Engineer: A phenylalanine sits on a helix of our target, a reductase from Lactobacillaceae, with a nanobody gathered around its ring.

The target is MLIKYKNDYEKIAMGFLSYLDDLKSVENLKEEMKLYQNKSEFVLYLYKENTNDFIGVLGIQEGSGFIMVRYVSLAPNYRYTPYINDMLSELQFVYPKDRIIGTPENAKIIQNFEESRSKHDE

The starting nanobody is QVQLQESGGGLVQAGESLRLSCAASGGTSSIDIMGWFRQAPGKEREFVASINADTGSTYAMDFVKGRFTISRDNSKNTLYLQMNSLKPEDTAVYYCAAIVATDRDLSEESYDYWGQGTQVTVSS

Structure prediction before any mutation:
Amino acid sequence: MLIKYKNDYEKIAMGFLSYLDDLKSVENLKEEMKLYQNKSEFVLYLYKENTNDFIGVLGIQEGSGFIMVRYVSLAPNYRYTPYINDMLSELQFVYPKDRIIGTPENAKIIQNFEESRSKHDE
Amino acid sequence: QVQLQESGGGLVQAGESLRLSCAASGGTSSIDIMGWFRQAPGKEREFVASINADTGSTYAMDFVKGRFTISRDNSKNTLYLQMNSLKPEDTAVYYCAAIVATDRDLSEESYDYWGQGTQVTVSS
């Protein structure tokens, strides 16, 4: 389940984001975290499994008619599972009128999600 | 003000089915999302499923997928939870809840209005 970021989760969120190549630098990670400290078009989520454990993060940017997925980071044990598709399904549910798009690095993830939706819509 | 009233709870045996209802009244045209939560004794309230009032799209937790179905009758402003293949661990107070606008997650804090709850007890 997606949980909107709160400052109480800063350490946990930074831990997950630090797995990403762009955010391994402490300076880059601190700049990324600043985007989520105030209400803006940048929204960070923690992703929680049924066991009450946080297993990842989802960073997005709200746009006009779209939601851009900036960063997806899951714990190592969850990276080769359908958890990304479940997380994006919840994101689409809370943004029902927006198109979910990705970055070049996330393009494959978005394509897999769209393919999974087509199979369910059958 | 939106008002929510649950019904349809009761005592059933494992493997049986129940259908919960939630009647919504008041400013119901402003409802964005409706959902079901449950609270077992000694546990925190947990999200079960939600439905978008405009699109009819649904989202449900994995622990209830294939067993529980959320639906809504717009003409009656009534939310339903069809619960099949009930287990003793489904024993809880079930709450209806509604989001009127704007929060972009399904956590408990995002729901503006709550019903009083209905008890579901599943015996083995």

Numbering runs sequentially along each chain, without an antibody scheme. How do they meet?

Analyst: That ring is target F93, touched by binder I33, S50, N52, Y59 and L106. CDR3 also reaches target K4 and Y45, on strands, and the framework rests against target M1. Every structure and binding verdict here is a prediction from a modeled interface, with nothing measured.

Engineer: Each step is compared with the template, our best design so far. S107 in CDR3 grazes target M1 and I3. Would S107I tighten or loosen the predicted grip?

Analyst: Loosen it greatly. No reliable pose emerges. A branched side chain may crowd the target's first strand.

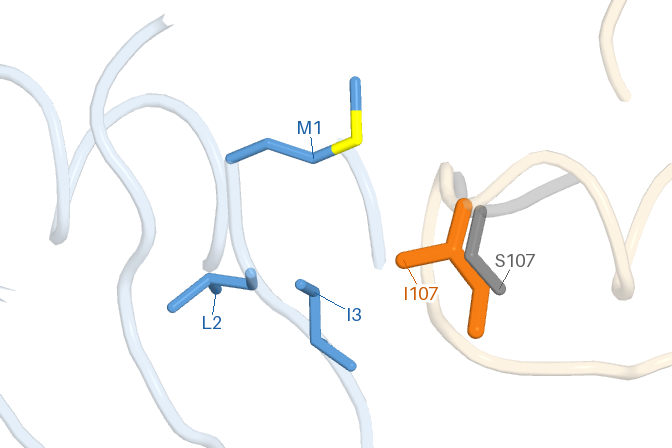
S107I beside target M1, L2 and I3, with the old side chain gray, the new one orange and the target's residues blue. The close-ups each come from a single predicted structure, whose polar contacts are dashed; only those that persist from model to model count as bonds in the text.

Engineer: D103 in CDR3 has no steady target contact. What happens to predicted affinity with D103P?

Analyst: It rises, so this becomes the template. Proline only brushes target V94, but binder R104 shifts from target V94 and Y95 toward V43 and the S40 backbone, nearing K4's like charge. Binder D105 stops packing on K4. Proline restricts the backbone and may favor a useful loop shape.

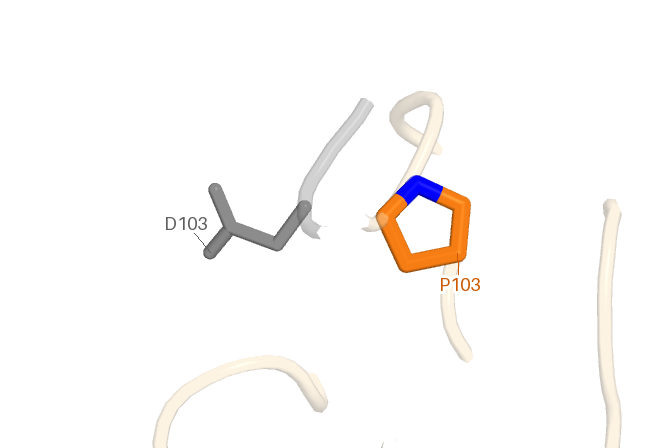
D103P, with no target residue close enough to draw.

Engineer: R104 now packs on target K4 and V43, hydrogen-bonds with S40 and Y45, and forms a salt bridge with E62. Would R104K be preferred over the template?

Analyst: No, the template is predicted to bind far better. The variant has no dependable pose. Lysine keeps the charge, but this template may rely on arginine's broader hydrogen bonding.

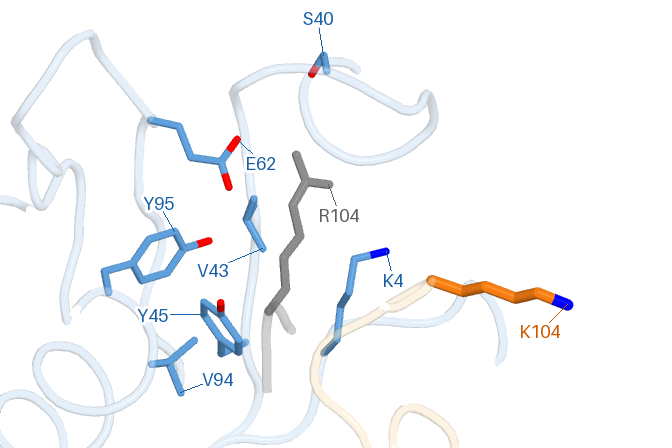
R104K with target K4, S40, V43, Y45 and E62.

Engineer: Y59 in CDR2 hydrogen-bonds to target E90 and packs on it and F93. Is the interaction likely to be reinforced by Y59E?

Analyst: No, it is predicted to be badly undermined. Glutamate keeps F93 but loses E90, and binder R104 leaves target V43. Replacing a hydrogen-bonding ring with an acid beside another acid probably brings repulsion.

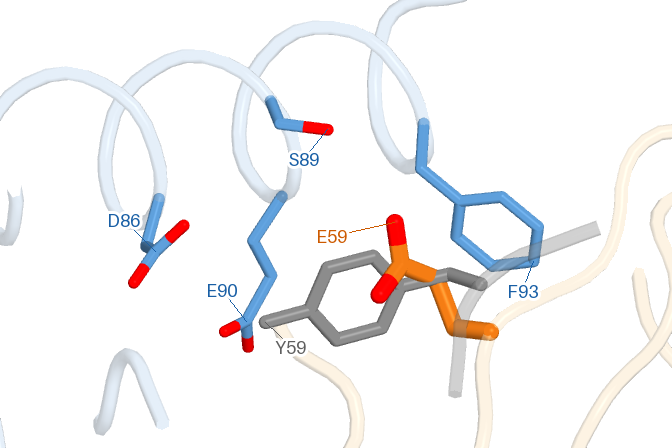
Y59E with target D86, S89, E90 and F93.

Engineer: In CDR2, S50 packs on target F93 and I51 skims it. Would S50R/I51L tighten or loosen the modeled grip?

Analyst: Loosen it sharply, leaving no trustworthy pose. Arginine may not fit where serine meets the ring, though either substitution could be responsible.

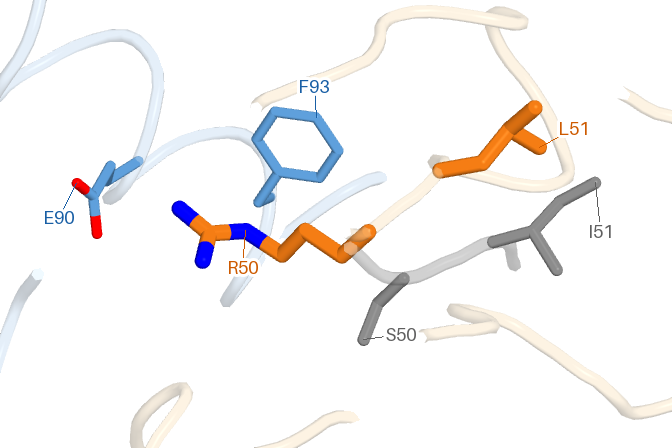
S50R/I51L near target E90 and F93.

Engineer: N52 in CDR2 lightly touches target F93 and P96, and S107 still grazes M1 and I3. What does N52K/S107Y do to predicted affinity?

Analyst: It falls. Lysine packs on F93 and P96, and tyrosine on I3, but binder I33 loses F93 and binder D54 loses its salt bridge to target K97. The added bulk may displace those contacts, with neither substitution clearly to blame.

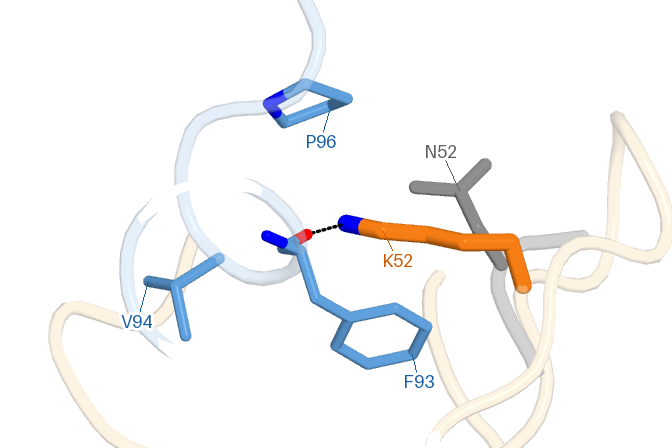
N52K near target F93, V94 and P96.

Engineer: Take S50, against target F93, and R104, with its salt bridge to target E62. Would S50Y/R104K be preferred?

Analyst: No, the template is expected to bind far better. No pose is convincing. R104K alone does that too, so this says little about tyrosine.

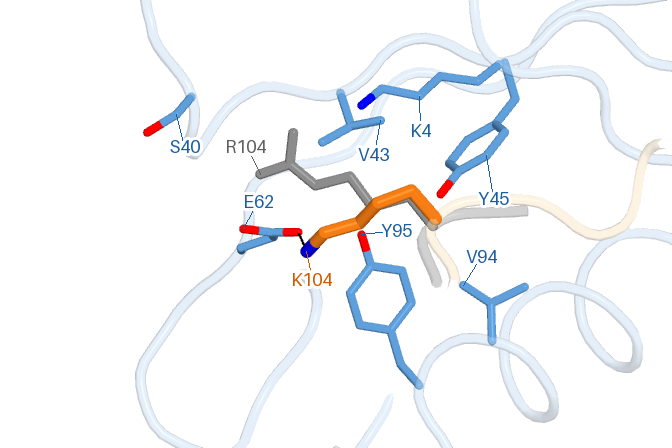
R104K among target K4, Y45, E62 and V94.

Engineer: P103 brushes target V94, while its CDR3 neighbor D105 hydrogen-bonds to target K4's backbone and packs on Y45. Is P103W/D105Y likely to reinforce the interaction?

Analyst: No, it likely undermines it severely. The model finds no secure placement. The pair removes both proline's constraint and aspartate's carboxylate, and either loss, or the bulky rings, could matter.

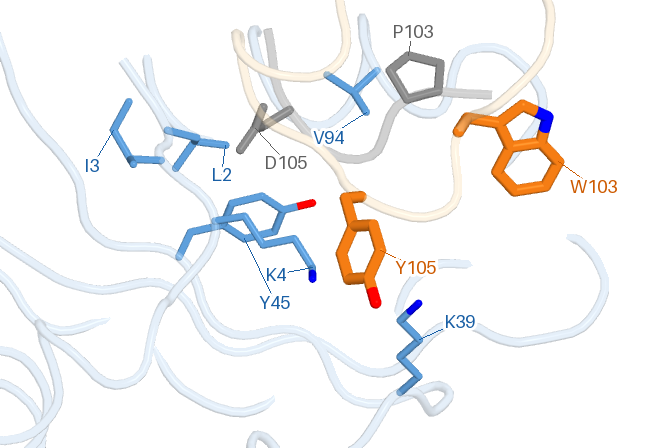
P103W/D105Y near target I3, K4, Y45 and V94.

Engineer: T58 in CDR2 skims target F93, and L106 in CDR3 packs on F93 and V94. Would T58I/L106V tighten or loosen the predicted hold?

Analyst: Loosen it greatly. The nanobody sits differently, with I58's backbone bonding to target N85 and V106 grazing target D53 and N77. Valine may be too short for the original hydrophobic patch, but its effect isn't isolated.

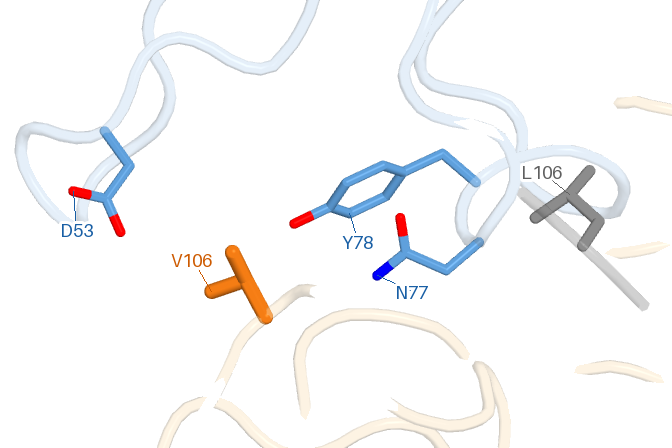
L106V with target D53, N77 and Y78.

Engineer: With D105 holding target K4's backbone and L106 on F93 and V94, what happens to computed affinity with D105E/L106R?

Analyst: It falls steeply, and no credible pose remains. Glutamate may overshoot the backbone bond, or arginine's charge may suit the hydrophobic patch poorly.

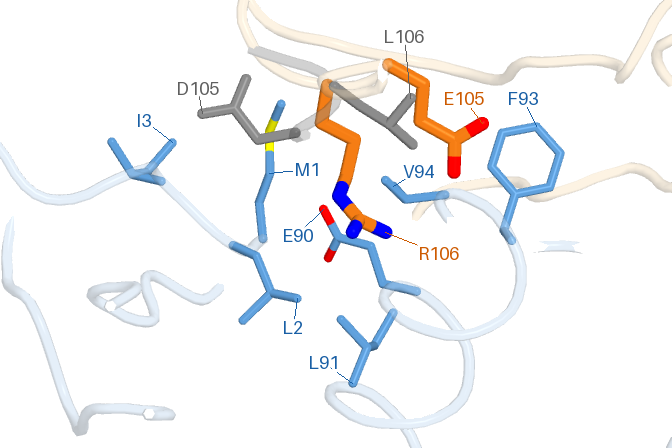
D105E/L106R near target I3, E90, F93 and V94.

Engineer: S50 and L106 both lean on target F93. Would S50V/L106F be preferred over the template?

Analyst: No, the prediction strongly favors the template. The variant's placement is uncertain. Both residues grow, so I suspect crowding around the ring, even though they are hydrophobic.

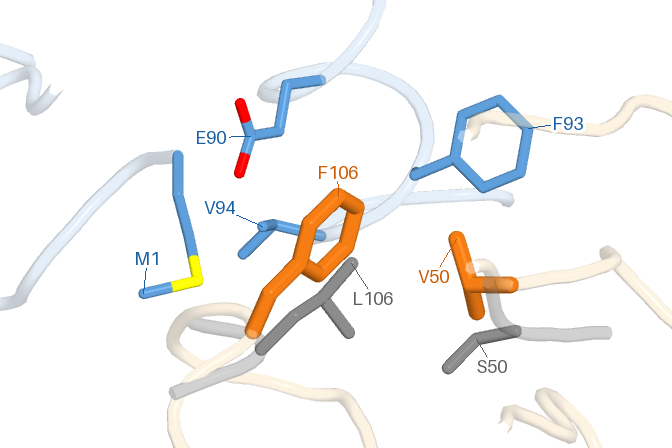
S50V/L106F near target M1, E90, F93 and V94.

Engineer: N52 has light contact with target F93 and P96, and R104 spans target K4, S40, V43, Y45 and E62. Is N52R/R104K likely to reinforce the interaction?

Analyst: Yes, it is predicted to, and this becomes the template. R52 packs on F93 and P96 and hydrogen-bonds to F93's backbone. K104 keeps K4, Y45 and the E62 salt bridge, giving up S40 and V43, while binder D54 loses target K97. Since R104K alone fares so poorly, R52 seems to compensate, perhaps by anchoring CDR2. We can't tell how N52R would fare alone.

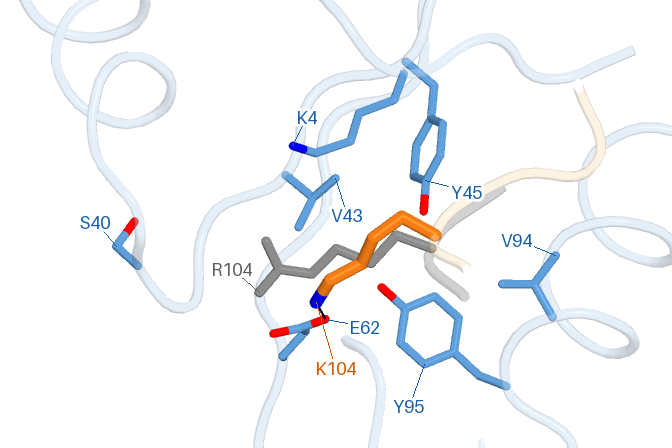
R104K with target K4, S40, Y45 and E62.

Engineer: On this template, S107 again just grazes target M1 and I3. Would S107H tighten or loosen the modeled grip?

Analyst: Loosen it. Histidine packs on I3, yet that brings no benefit. The contacts don't explain the drop, though the isoleucine and tyrosine variants also fit a preference for something small.

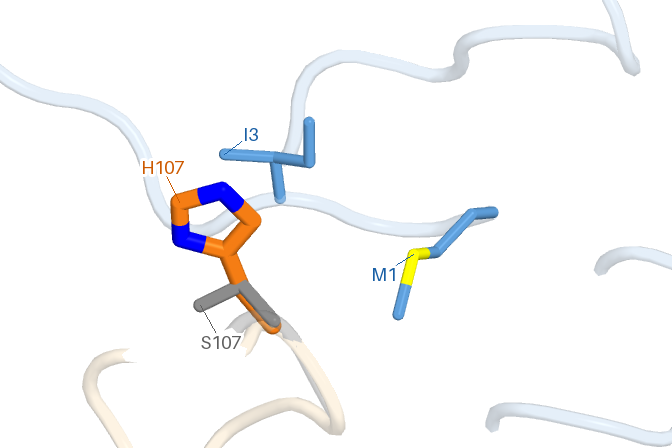
S107H beside target M1 and I3.

Engineer: D105 still hydrogen-bonds to target K4's backbone. What happens to predicted affinity with D105T?

Analyst: It falls sharply. The pose changes, and threonine merely brushes target N77. This lone substitution suggests that aspartate's particular reach and charge help position CDR3.

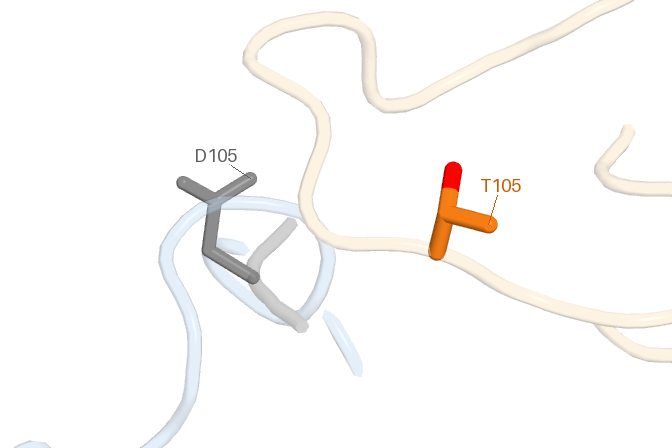
D105T, with no target residue near enough to show.

Engineer: S50 packs on target F93, and D105 keeps that backbone bond. Would S50N/D105P be preferred?

Analyst: No, the template is predicted to bind far better. In a different pose, binder N50 bonds to target R79's backbone and P105 packs on target K108. Losing aspartate could be enough, so asparagine's share is unclear.

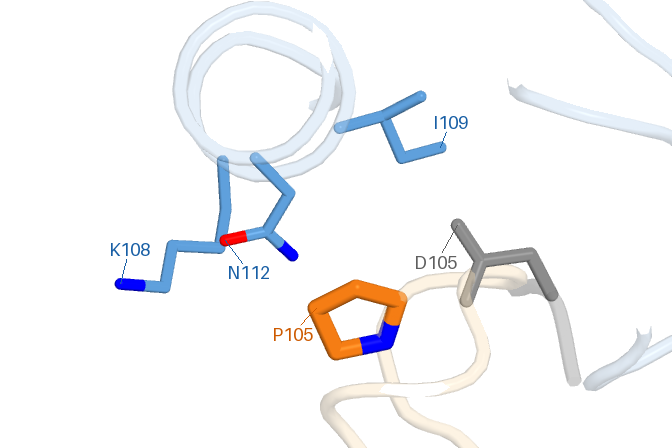
D105P with target K108, I109 and N112.

Engineer: Which design comes out best overall?

Analyst: The one carrying N52R/D103P/R104K, predicted to bind far better than the start, with a confidently modeled interface.

Its sequence is QVQLQESGGGLVQAGESLRLSCAASGGTSSIDIMGWFRQAPGKEREFVASIRADTGSTYAMDFVKGRFTISRDNSKNTLYLQMNSLKPEDTAVYYCAAIVATPKDLSEESYDYWGQGTQVTVSS

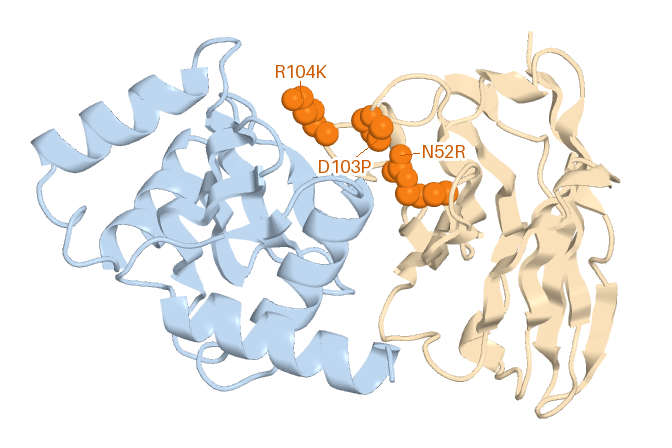
The whole final complex, with the target pale blue, the binder pale orange and side chains that differ from the start as orange spheres.

Engineer: What does this target want from a binder?

Analyst: The predictions favor a close fit around target F93, made by binder I33, a small S50, a long R52 that reaches the backbone, an aromatic Y59 that also bonds to target E90, and a hydrophobic L106 that also covers target V94. The evidence for S50 and L106 comes only from paired substitutions.

In CDR3 they favor proline at 103, a positive residue at 104 facing target E62, aspartate at 105 for target K4's backbone, and a small serine at 107. Around the edge, binder F47 and M61 rest on target M1, F63 packs on target N50, and E109 pairs with target K6, though no step probes these.

They disfavor an acid at 59, bulk at 107, replacing D105, and lysine at 104 without R52. Extra contacts alone don't ensure a better predicted binder, and even a conservative substitution can depend on a partner in another loop.